Nanobody substitutions at the surface of an RmlC homolog

The nanobody studied here covers a patch of short helices and loops, with a small stretch of strand, on its target, Protein RmlC homolog.

Target sequence: MTETFFDKPLACREIKEIPGLLEFDIPVRGDNRGWFKENFQKEKMLPIGFPERFFEEGKLQNNVSFSRQHVLRGLHAEPWDKYISVADDGKVLGAWVDLREGETFGNVYQTVIDASKGMFVPRGVANGFQVLSETVSYSYLVNDYWALDLKPKYAFVNYADPSLGITWENLAAAEVSEADKNHPLLSDVKPLKPKDL

Starting nanobody sequence: EVQLVESGGGLVQPGGSLTLSCAASGFTFSEIIMAWYRQAPGKKRELVAYITRDGTPTFMKSVKGRFTISRDNAKNSVYLQMNSLRAEDTAVYYCAAASKKEKRYYWGQGTLVTVSS

Co-folded model of the target and the binder:
């Protein structure tokens, strides 16, 4: 076992380009059998900045998706907050675009996510990822449940919009749903007002 | 005033080649992402390729391996070399300037490419 261990302390920082987007370092410990992490531990994460309001409505759902290399999903702003993580040895390029009305509208952040990193994504911030590894198990903890009547509250922006400046790896090989191919360019997105969040 | 002027379109046989050019003015060209879009009759405009400020190209699946893109910052120009053309490449091709800093697009008027026997 080499190169799979991440010996950084648990930490949190806000991404200044997108207020409320938080990046977490997650300690990963391993030996000859594999590795272990506390993927999310509420009592350790709250004091370092995880938003307490995430838990206010008492709804929690953890979703896991399995995706193969080149799969690209996004960019979606759902009407709930998310904690995003990678639950195996996979890697994704994560990308976020602020769709909230105001001075930060259209600001972009991107970073590689592996097992050692987690992201808190506030509602109104569009989320997407491209699988960089052969496979990935992508985990997201959300504070509302799936309901058909919530679908009209989604907002979107086109993943391939060059004005976003996202450096996707190998767009020609990307596997993208028809829905995600047809999202509007940033210039055509109506910014989300506070009342719509 | 930002202007983008495409040229080089025309009629070409399947398997043939064309070079499209886009001359740009009215902004600092070296700071701008340049892109080519196309719109076939009855279809939505689609991204074909783009090239970043540092010259890194990106191609969509339908054209990779057949098209190349380059920029000449001294001439404020971007070029699309189209090889091994197919009938489905028939479209109006638009040059676009995508400013990451300004978070906006500028569009050319388009140049028609027709691929037919």
């Amino acid at each position: 076992m080499t190169e799979t261990f991440f010996d950084k302390p648990l930490a949190c920082r806000e991404i200044k380009e997108i207020p409320g987007l938080l990046e977490f370092d997650i300690p990963v410990r391993g030996d000859n059998r594999g590795w272990f992490k506390e993927n999310f531990q509420k009592e350790k994460m709250l004091p370092i900045g995880f938003p307490e309001r995430f838990f206010e409505e008492g709804k929690l759902q953890n979703n896991v998706s399995f995706s193969r290399q080149h799969v690209l999903r996004g960019l979606h702003a759902e009407p709930w907050d998310k904690y995003i993580s990678v639950a195996d040895d996979g890697k994704v390029l994560g990308a976020w675009v602020d769709l909230r009305e105001g001075e930060t509208f259209g600001n972009v952040y991107q970073t590689v996510i592996d097992a050692s990193k987690g992201m808190f994504v506030p509602r109104g911030v569009a989320n997407g990822f491209q699988v960089l590894s052969e496979t990935v198990s992508y985990s997201y903890l959300v504070n509302d449940y799936w309901a058909l009547d919530l679908k009209p509250k989604y907002a979107f922006v086109n993943y391939a919009d060059p004005s976003l400046g996202i450096t996707w790896e190998n767009l020609a090989a990307a596997e993208v749903s028809e829905a995600d191919k047809n999202h509007p360019l940033l210039s055509d997105v109506k910014p989300l007002k506070p009342k719509d969040l | 005033e930002v202007q983008l002027v495409e040229s080089g379109g025309g009629l070409v046989q399947p398997g043939g080649s064309l070079t499209l050019s886009c001359a740009a003015s009215g902004f600092t060209f070296s700071e701008i992402i340049m892109a080519w879009y196309r719109q076939a009759p009855g279809k939505k405009r689609e991204l074909v390729a783009y090239i970043t400020r540092d010259g890194t190209p990106t191609f969509m699946k339908s054209v990779k391996g057949r098209f190349t893109i380059s920029r000449d910052n001294a001439k404020n120009s971007v070029y699309l070399q189209m090889n091994s053309l197919r009938a489905e490449d028939t479209a109006v091709y638009y040059c676009a300037a995508a400013s990451k800093k300004e978070k906006r697009y500028y569009w050319g008027q388009g140049t028609l490419v027709t691929v037919s026997s």

The patch runs from target Ala160 through Ser163 and extends to Leu171, Ala172, Leu185, Leu186 and Gly106. All structures and binding effects here are computed, so experiments might show something different. Each trial is compared with the parent, the best design up to that point.

Trial 1. Binder Ser99 grazes target Ser163, while binder Tyr105, also in CDR3, hydrogen-bonds to target Asp161 and rests against Ser163 and Leu185. What do S99Q and Y105F do together?

Prediction: Computed binding goes down, and the parent stays. The variant has no reliable placement on the target. Phenylalanine lacks the hydrogen-bonding hydroxyl and glutamine needs more room than serine, but their effects cannot be separated.

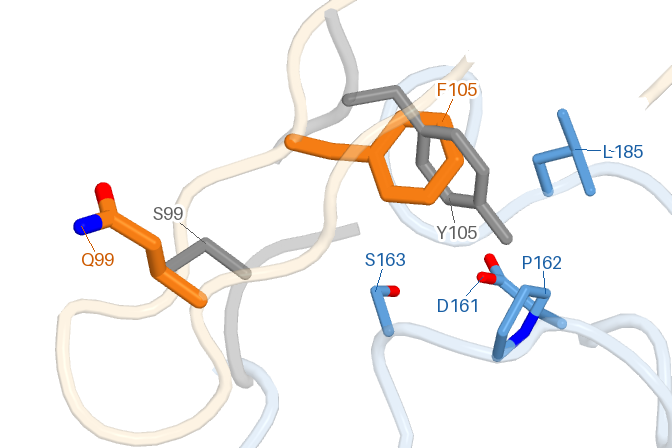
Binder Y105F and S99Q near target Asp161, Ser163 and Leu185, with old side chains gray, new ones orange and target residues blue. In every panel, a dashed line is a polar contact in that particular model; the discussion ignores those that don't recur across predictions.

Trial 2. Binder Thr58, in CDR2, touches target Leu171. What if Y105F is paired with T58I instead?

Prediction: This pair is expected to help, and the variant becomes the parent. Binder Ile58 still meets target Leu171, plausibly a better match between nonpolar side chains. Binder Phe105 loses the hydrogen bond and lies against target Pro162, Ser163 and Leu185. Neither substitution can be credited alone.

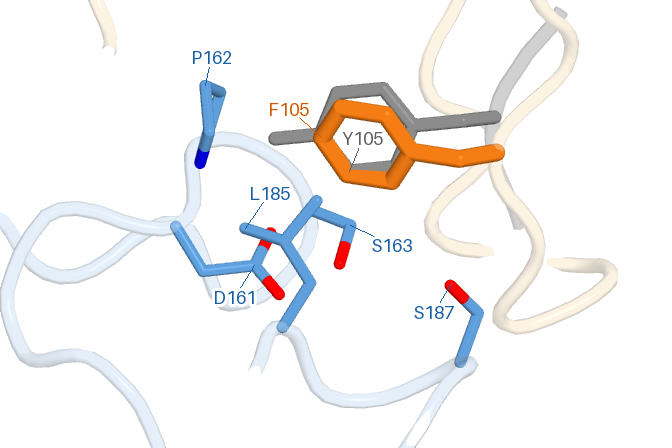
Binder Y105F beside target Asp161, Pro162, Ser163 and Leu185.

Trial 3. Binder Ile58 contacts target Leu171, and its CDR2 neighbor Phe59 only brushes target Leu171 and Ala172. How do I58V and F59N fare?

Prediction: Predicted affinity decreases sharply, with no dependable bound structure. Valine shortens a nonpolar side chain and asparagine removes an aromatic ring; either could matter.

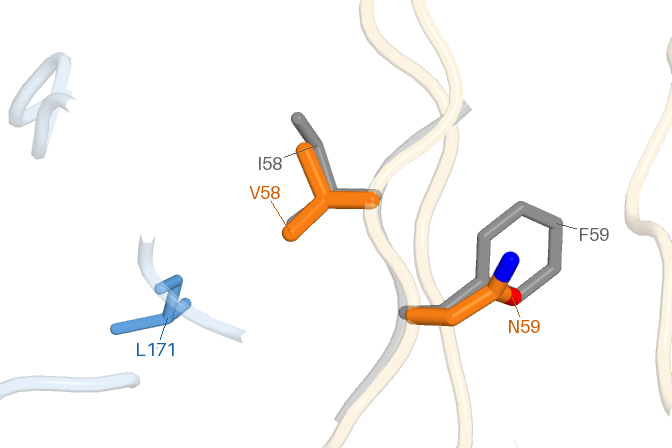
Binder I58V and F59N with target Leu171.

Trial 4. What happens when the same lightly touching binder residue changes alone, as F59L?

Prediction: The variant is expected to be a much weaker binder. Its position on the target is uncertain. The slight contacts of Phe59 do not explain this, but its ring may support the nanobody's own structure.

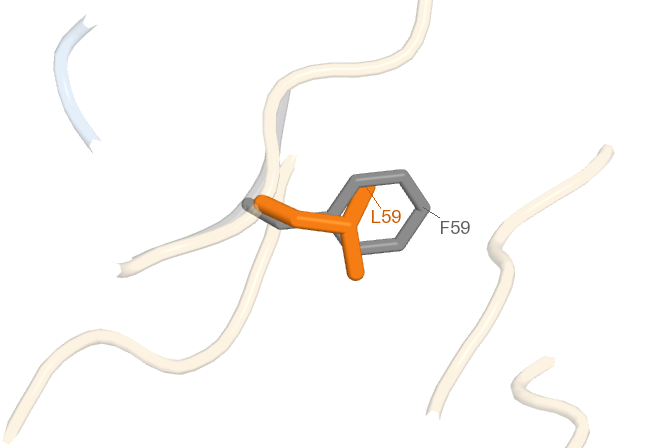
Binder F59L, with no target residue close enough to be drawn.

Trial 5. What about F59Y, which adds a hydroxyl to that ring?

Prediction: Computed binding is essentially unchanged, so the parent keeps Phe59. Binder Tyr59 also just skims target Leu171 and Ala172. Tolerance of tyrosine, but not leucine, suggests that an aromatic ring is what this position needs.

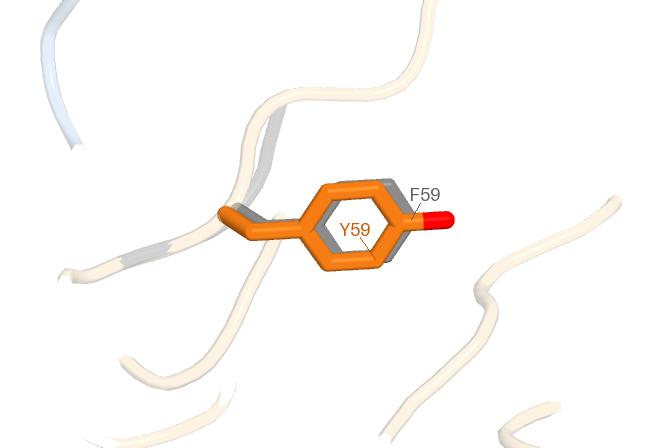
Binder F59Y, with no target residue near enough to appear.

Trial 6. Binder Tyr50, in CDR2, sits against target Pro162, and binder Phe105 touches target Pro162, Ser163 and Leu185. What follows from Y50N with F105Y?

Prediction: Together they are expected to reduce affinity greatly. No trustworthy complex emerges. Aromatic rings often stack well against proline, so losing Tyr50 is a plausible cause, though this trial does not isolate it.

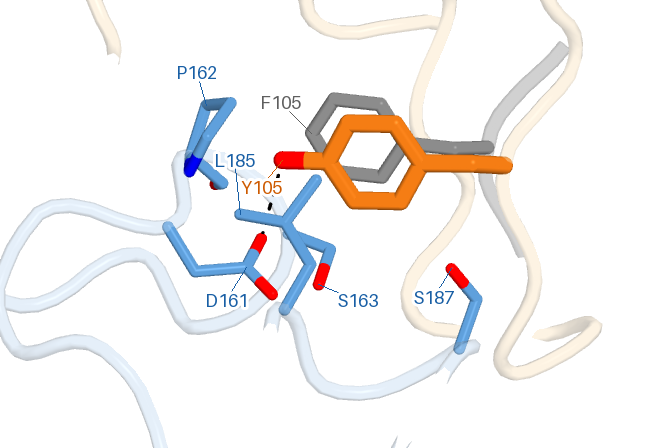
Binder F105Y near target Asp161, Pro162, Ser163 and Leu185.

Trial 7. How does Y50E alone, replacing the binder ring that meets target Pro162, affect the design?

Prediction: Computed binding goes down steeply, and new contacts cannot be assigned. Glutamate probably sacrifices the ring contact while bringing a charge into a largely nonpolar patch.

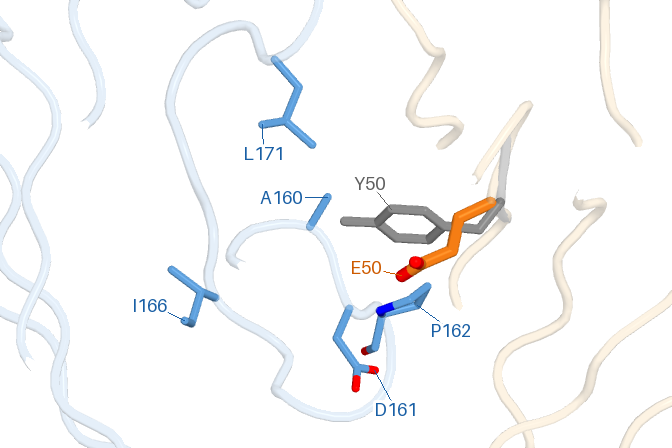
Binder Y50E laid onto the parent's pose, near target Ala160, Pro162, Ile166 and Leu171.

Trial 8. Binder Ala35, in CDR1, lightly touches target Pro162, the partner of binder Tyr50. What is the effect of A35E with Y50P?

Prediction: The pair is expected to hurt badly, leaving no clear binding arrangement. Proline removes the aromatic ring and may distort the backbone, while glutamate may crowd the space around the small alanine.

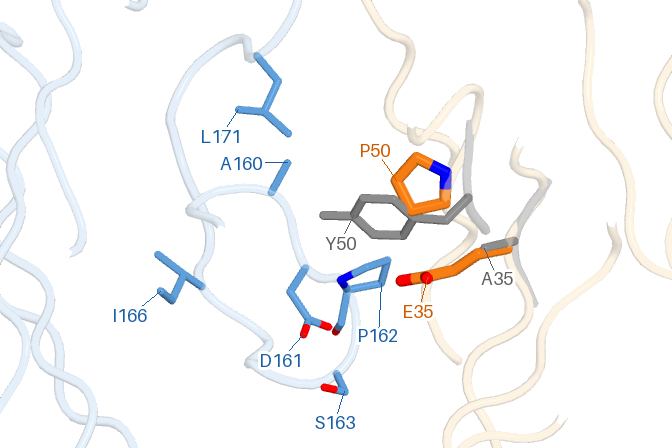
Binder Y50P and A35E laid onto the parent's pose, near target Ala160, Asp161, Pro162 and Ser163.

Trial 9. Binder Lys103, in CDR3, lies along target Phe105 and Gly106 and hydrogen-bonds to target Asn107 and the backbone of target Phe105. What does K103D do?

Prediction: Predicted affinity decreases by a wide margin. The variant cannot be placed with confidence. Aspartate is short and negative, so it likely can neither span this surface nor donate the hydrogen bonds that lysine does.

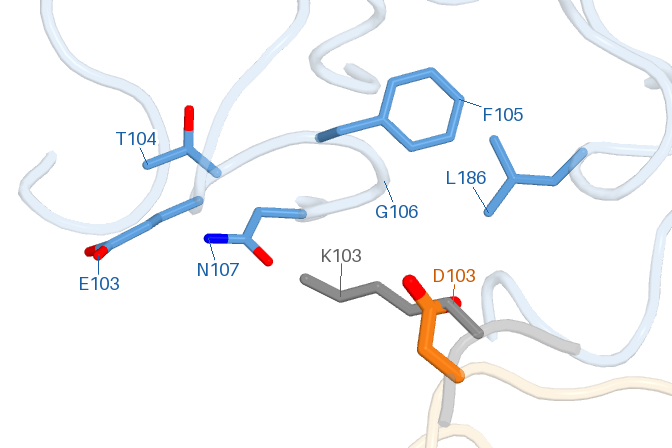
Binder K103D laid onto the parent's pose, near target Glu103, Phe105, Gly106 and Asn107.

Trial 10. Binder Glu31, in CDR1, has no lasting target contact, and binder Phe105 meets target Pro162, Ser163 and Leu185. How do E31R and F105Y compare with the parent?

Prediction: They are expected to enhance affinity, and both carry forward. Binder Tyr105 regains its hydrogen bond to target Asp161 and touches Ser163 and Leu185, while binder Lys103 loses its bond to target Asn107. Binder Arg31 makes no steady contact. The restored bond or a longer-range effect of the charge reversal could be responsible.

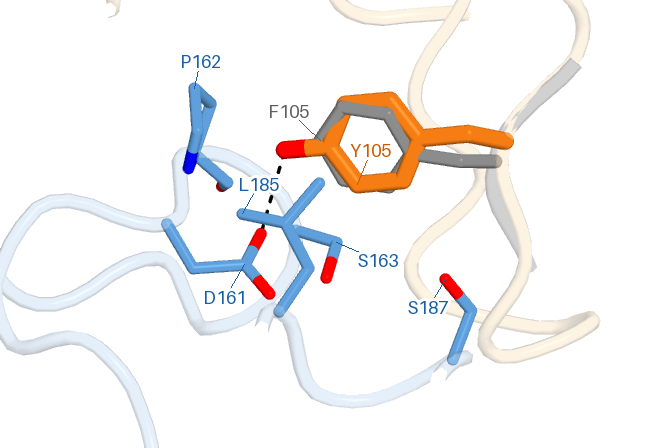
Binder F105Y with target Asp161, Pro162, Ser163 and Leu185.

Trial 11. Binder Ile33, in CDR1, rests against target Pro162, whereas binder Ser99 has no persistent contact in this parent. What comes of I33L with S99G?

Prediction: A far weaker binder is expected, and its bound position is unresolved. Leucine's different branching may fit the proline poorly, or glycine may make CDR3 too flexible.

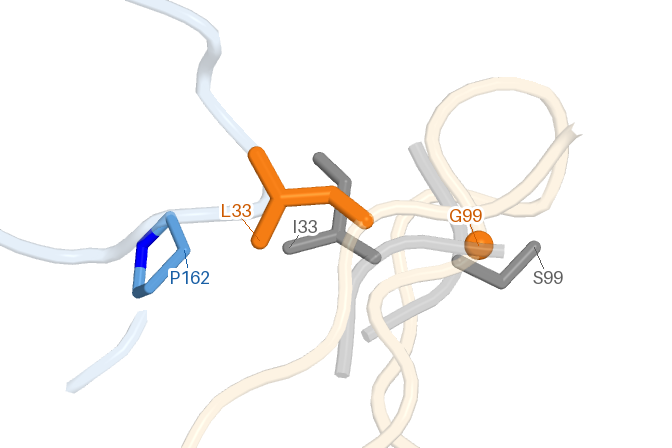
Binder I33L and S99G with target Pro162.

Trial 12. Binder Tyr105 bonds to target Asp161 and contacts Ser163 and Leu185, while binder Ser99 has no steady partner. What do S99L and Y105N do?

Prediction: Computed binding goes down. Binder Asn105 keeps the hydrogen bond but loses the ring's other contacts, and Leu99 finds no steady partner either. Target Pro162 gains contact with binder Ala98 and loses binder Ile33. The hydrogen bond alone appears insufficient, although Leu99 may share the blame.

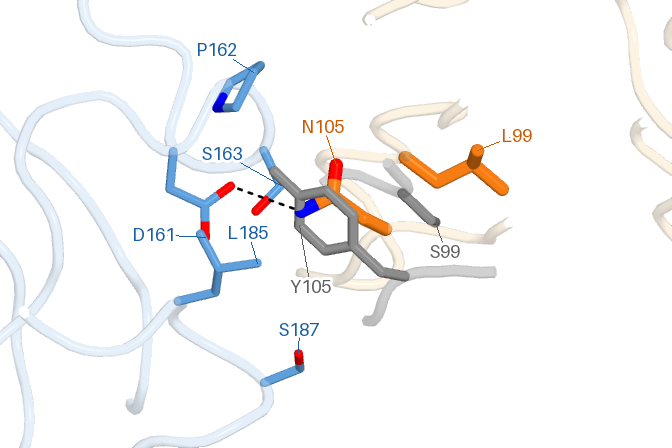
Binder Y105N and S99L near target Asp161, Pro162, Ser163 and Leu185.

Trial 13. What if binder Tyr105, with those same contacts, takes the single substitution Y105H?

Prediction: Predicted affinity increases greatly, making this the new parent. Binder His105 retains only the contact with target Leu185. Elsewhere, binder Ala98 meets target Pro162, and binder Lys103 recovers its bond to target Asn107. A smaller ring may let CDR3 settle better while still covering the leucine. Both gained contacts also occur in lower-ranked designs, so neither alone explains the size of the change.

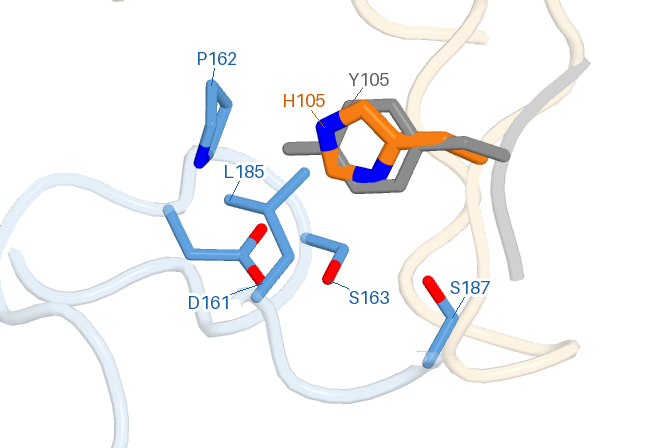
Binder Y105H beside target Asp161, Ser163 and Leu185.

Trial 14. Binder Tyr50 contacts target Pro162, and binder Lys100, in CDR3, lies against target Ser163 and Gly165. How does the design respond to Y50W with K100H?

Prediction: These substitutions are expected to hurt severely, and no convincing complex is obtained. Tryptophan may be too bulky, or histidine may fail to follow the path of the flexible lysine.

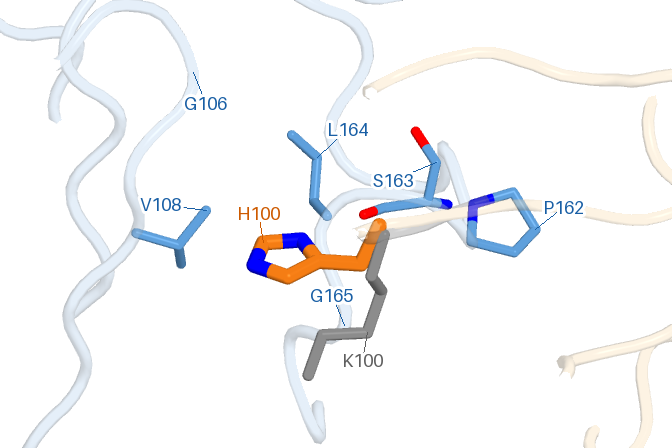
Binder K100H near target Ser163, Leu164 and Gly165.

Trial 15. Binder Lys103 now touches target Phe105, Gly106 and Leu186, with hydrogen bonds to Asn107 and the Phe105 backbone. What results from K103S?

Prediction: The substitution is expected to reduce affinity strongly. Binder Ser103 only grazes target Phe105 and Ser187, and a new contact between binder Met60 and target Leu171 does not compensate. Since neutral serine and acidic aspartate both fare poorly, the likely cause is the loss of lysine's reach and amino group.

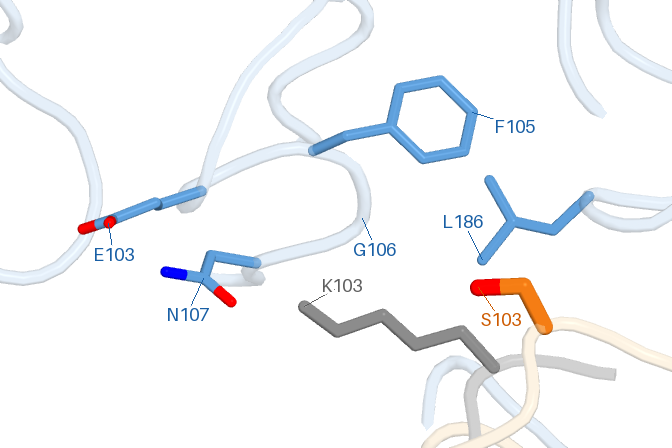
Binder K103S near target Phe105, Gly106, Asn107 and Leu186.

The best design overall comes from trial 13. It carries E31R, T58I and Y105H, has a confidently modelled interface, and is expected to be a much stronger binder than the start.

Final nanobody sequence: EVQLVESGGGLVQPGGSLTLSCAASGFTFSRIIMAWYRQAPGKKRELVAYITRDGTPIFMKSVKGRFTISRDNAKNSVYLQMNSLRAEDTAVYYCAAASKKEKRHYWGQGTLVTVSS

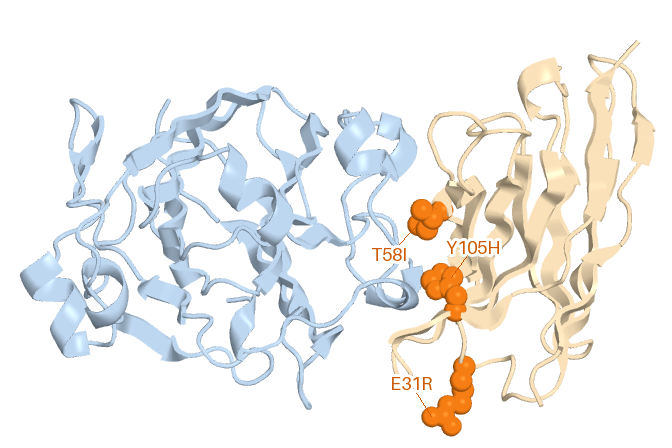
The whole final complex, with the target pale blue, the binder pale orange and the side chains changed by E31R, T58I and Y105H as orange spheres.

The predictions favor a binder that surrounds target Pro162 with nonpolar and aromatic side chains, here Ile33, Leu47, Tyr50 and Ala98. The clearest single-position preferences are a long lysine at binder 103, hydrogen-bonding to target Phe105 and Asn107, a compact histidine ring at binder 105 against target Leu185, and phenylalanine or tyrosine at binder 59. Binder Ile58, against target Leu171, and binder Arg31 are supported only as members of pairs.

The final interface also uses binder Lys100 along target Ser163 and Gly165, and framework residues that no trial varies: binder Tyr37 and Trp107 meet target Leu185, and binder Lys61 forms a salt bridge with target Glu175. On the binder, the predictions disfavor shortening Lys103, removing the ring at 59 and every tested design that replaces Tyr50, though only glutamate is tried there alone. A hydrogen bond to target Asp161 appears dispensable.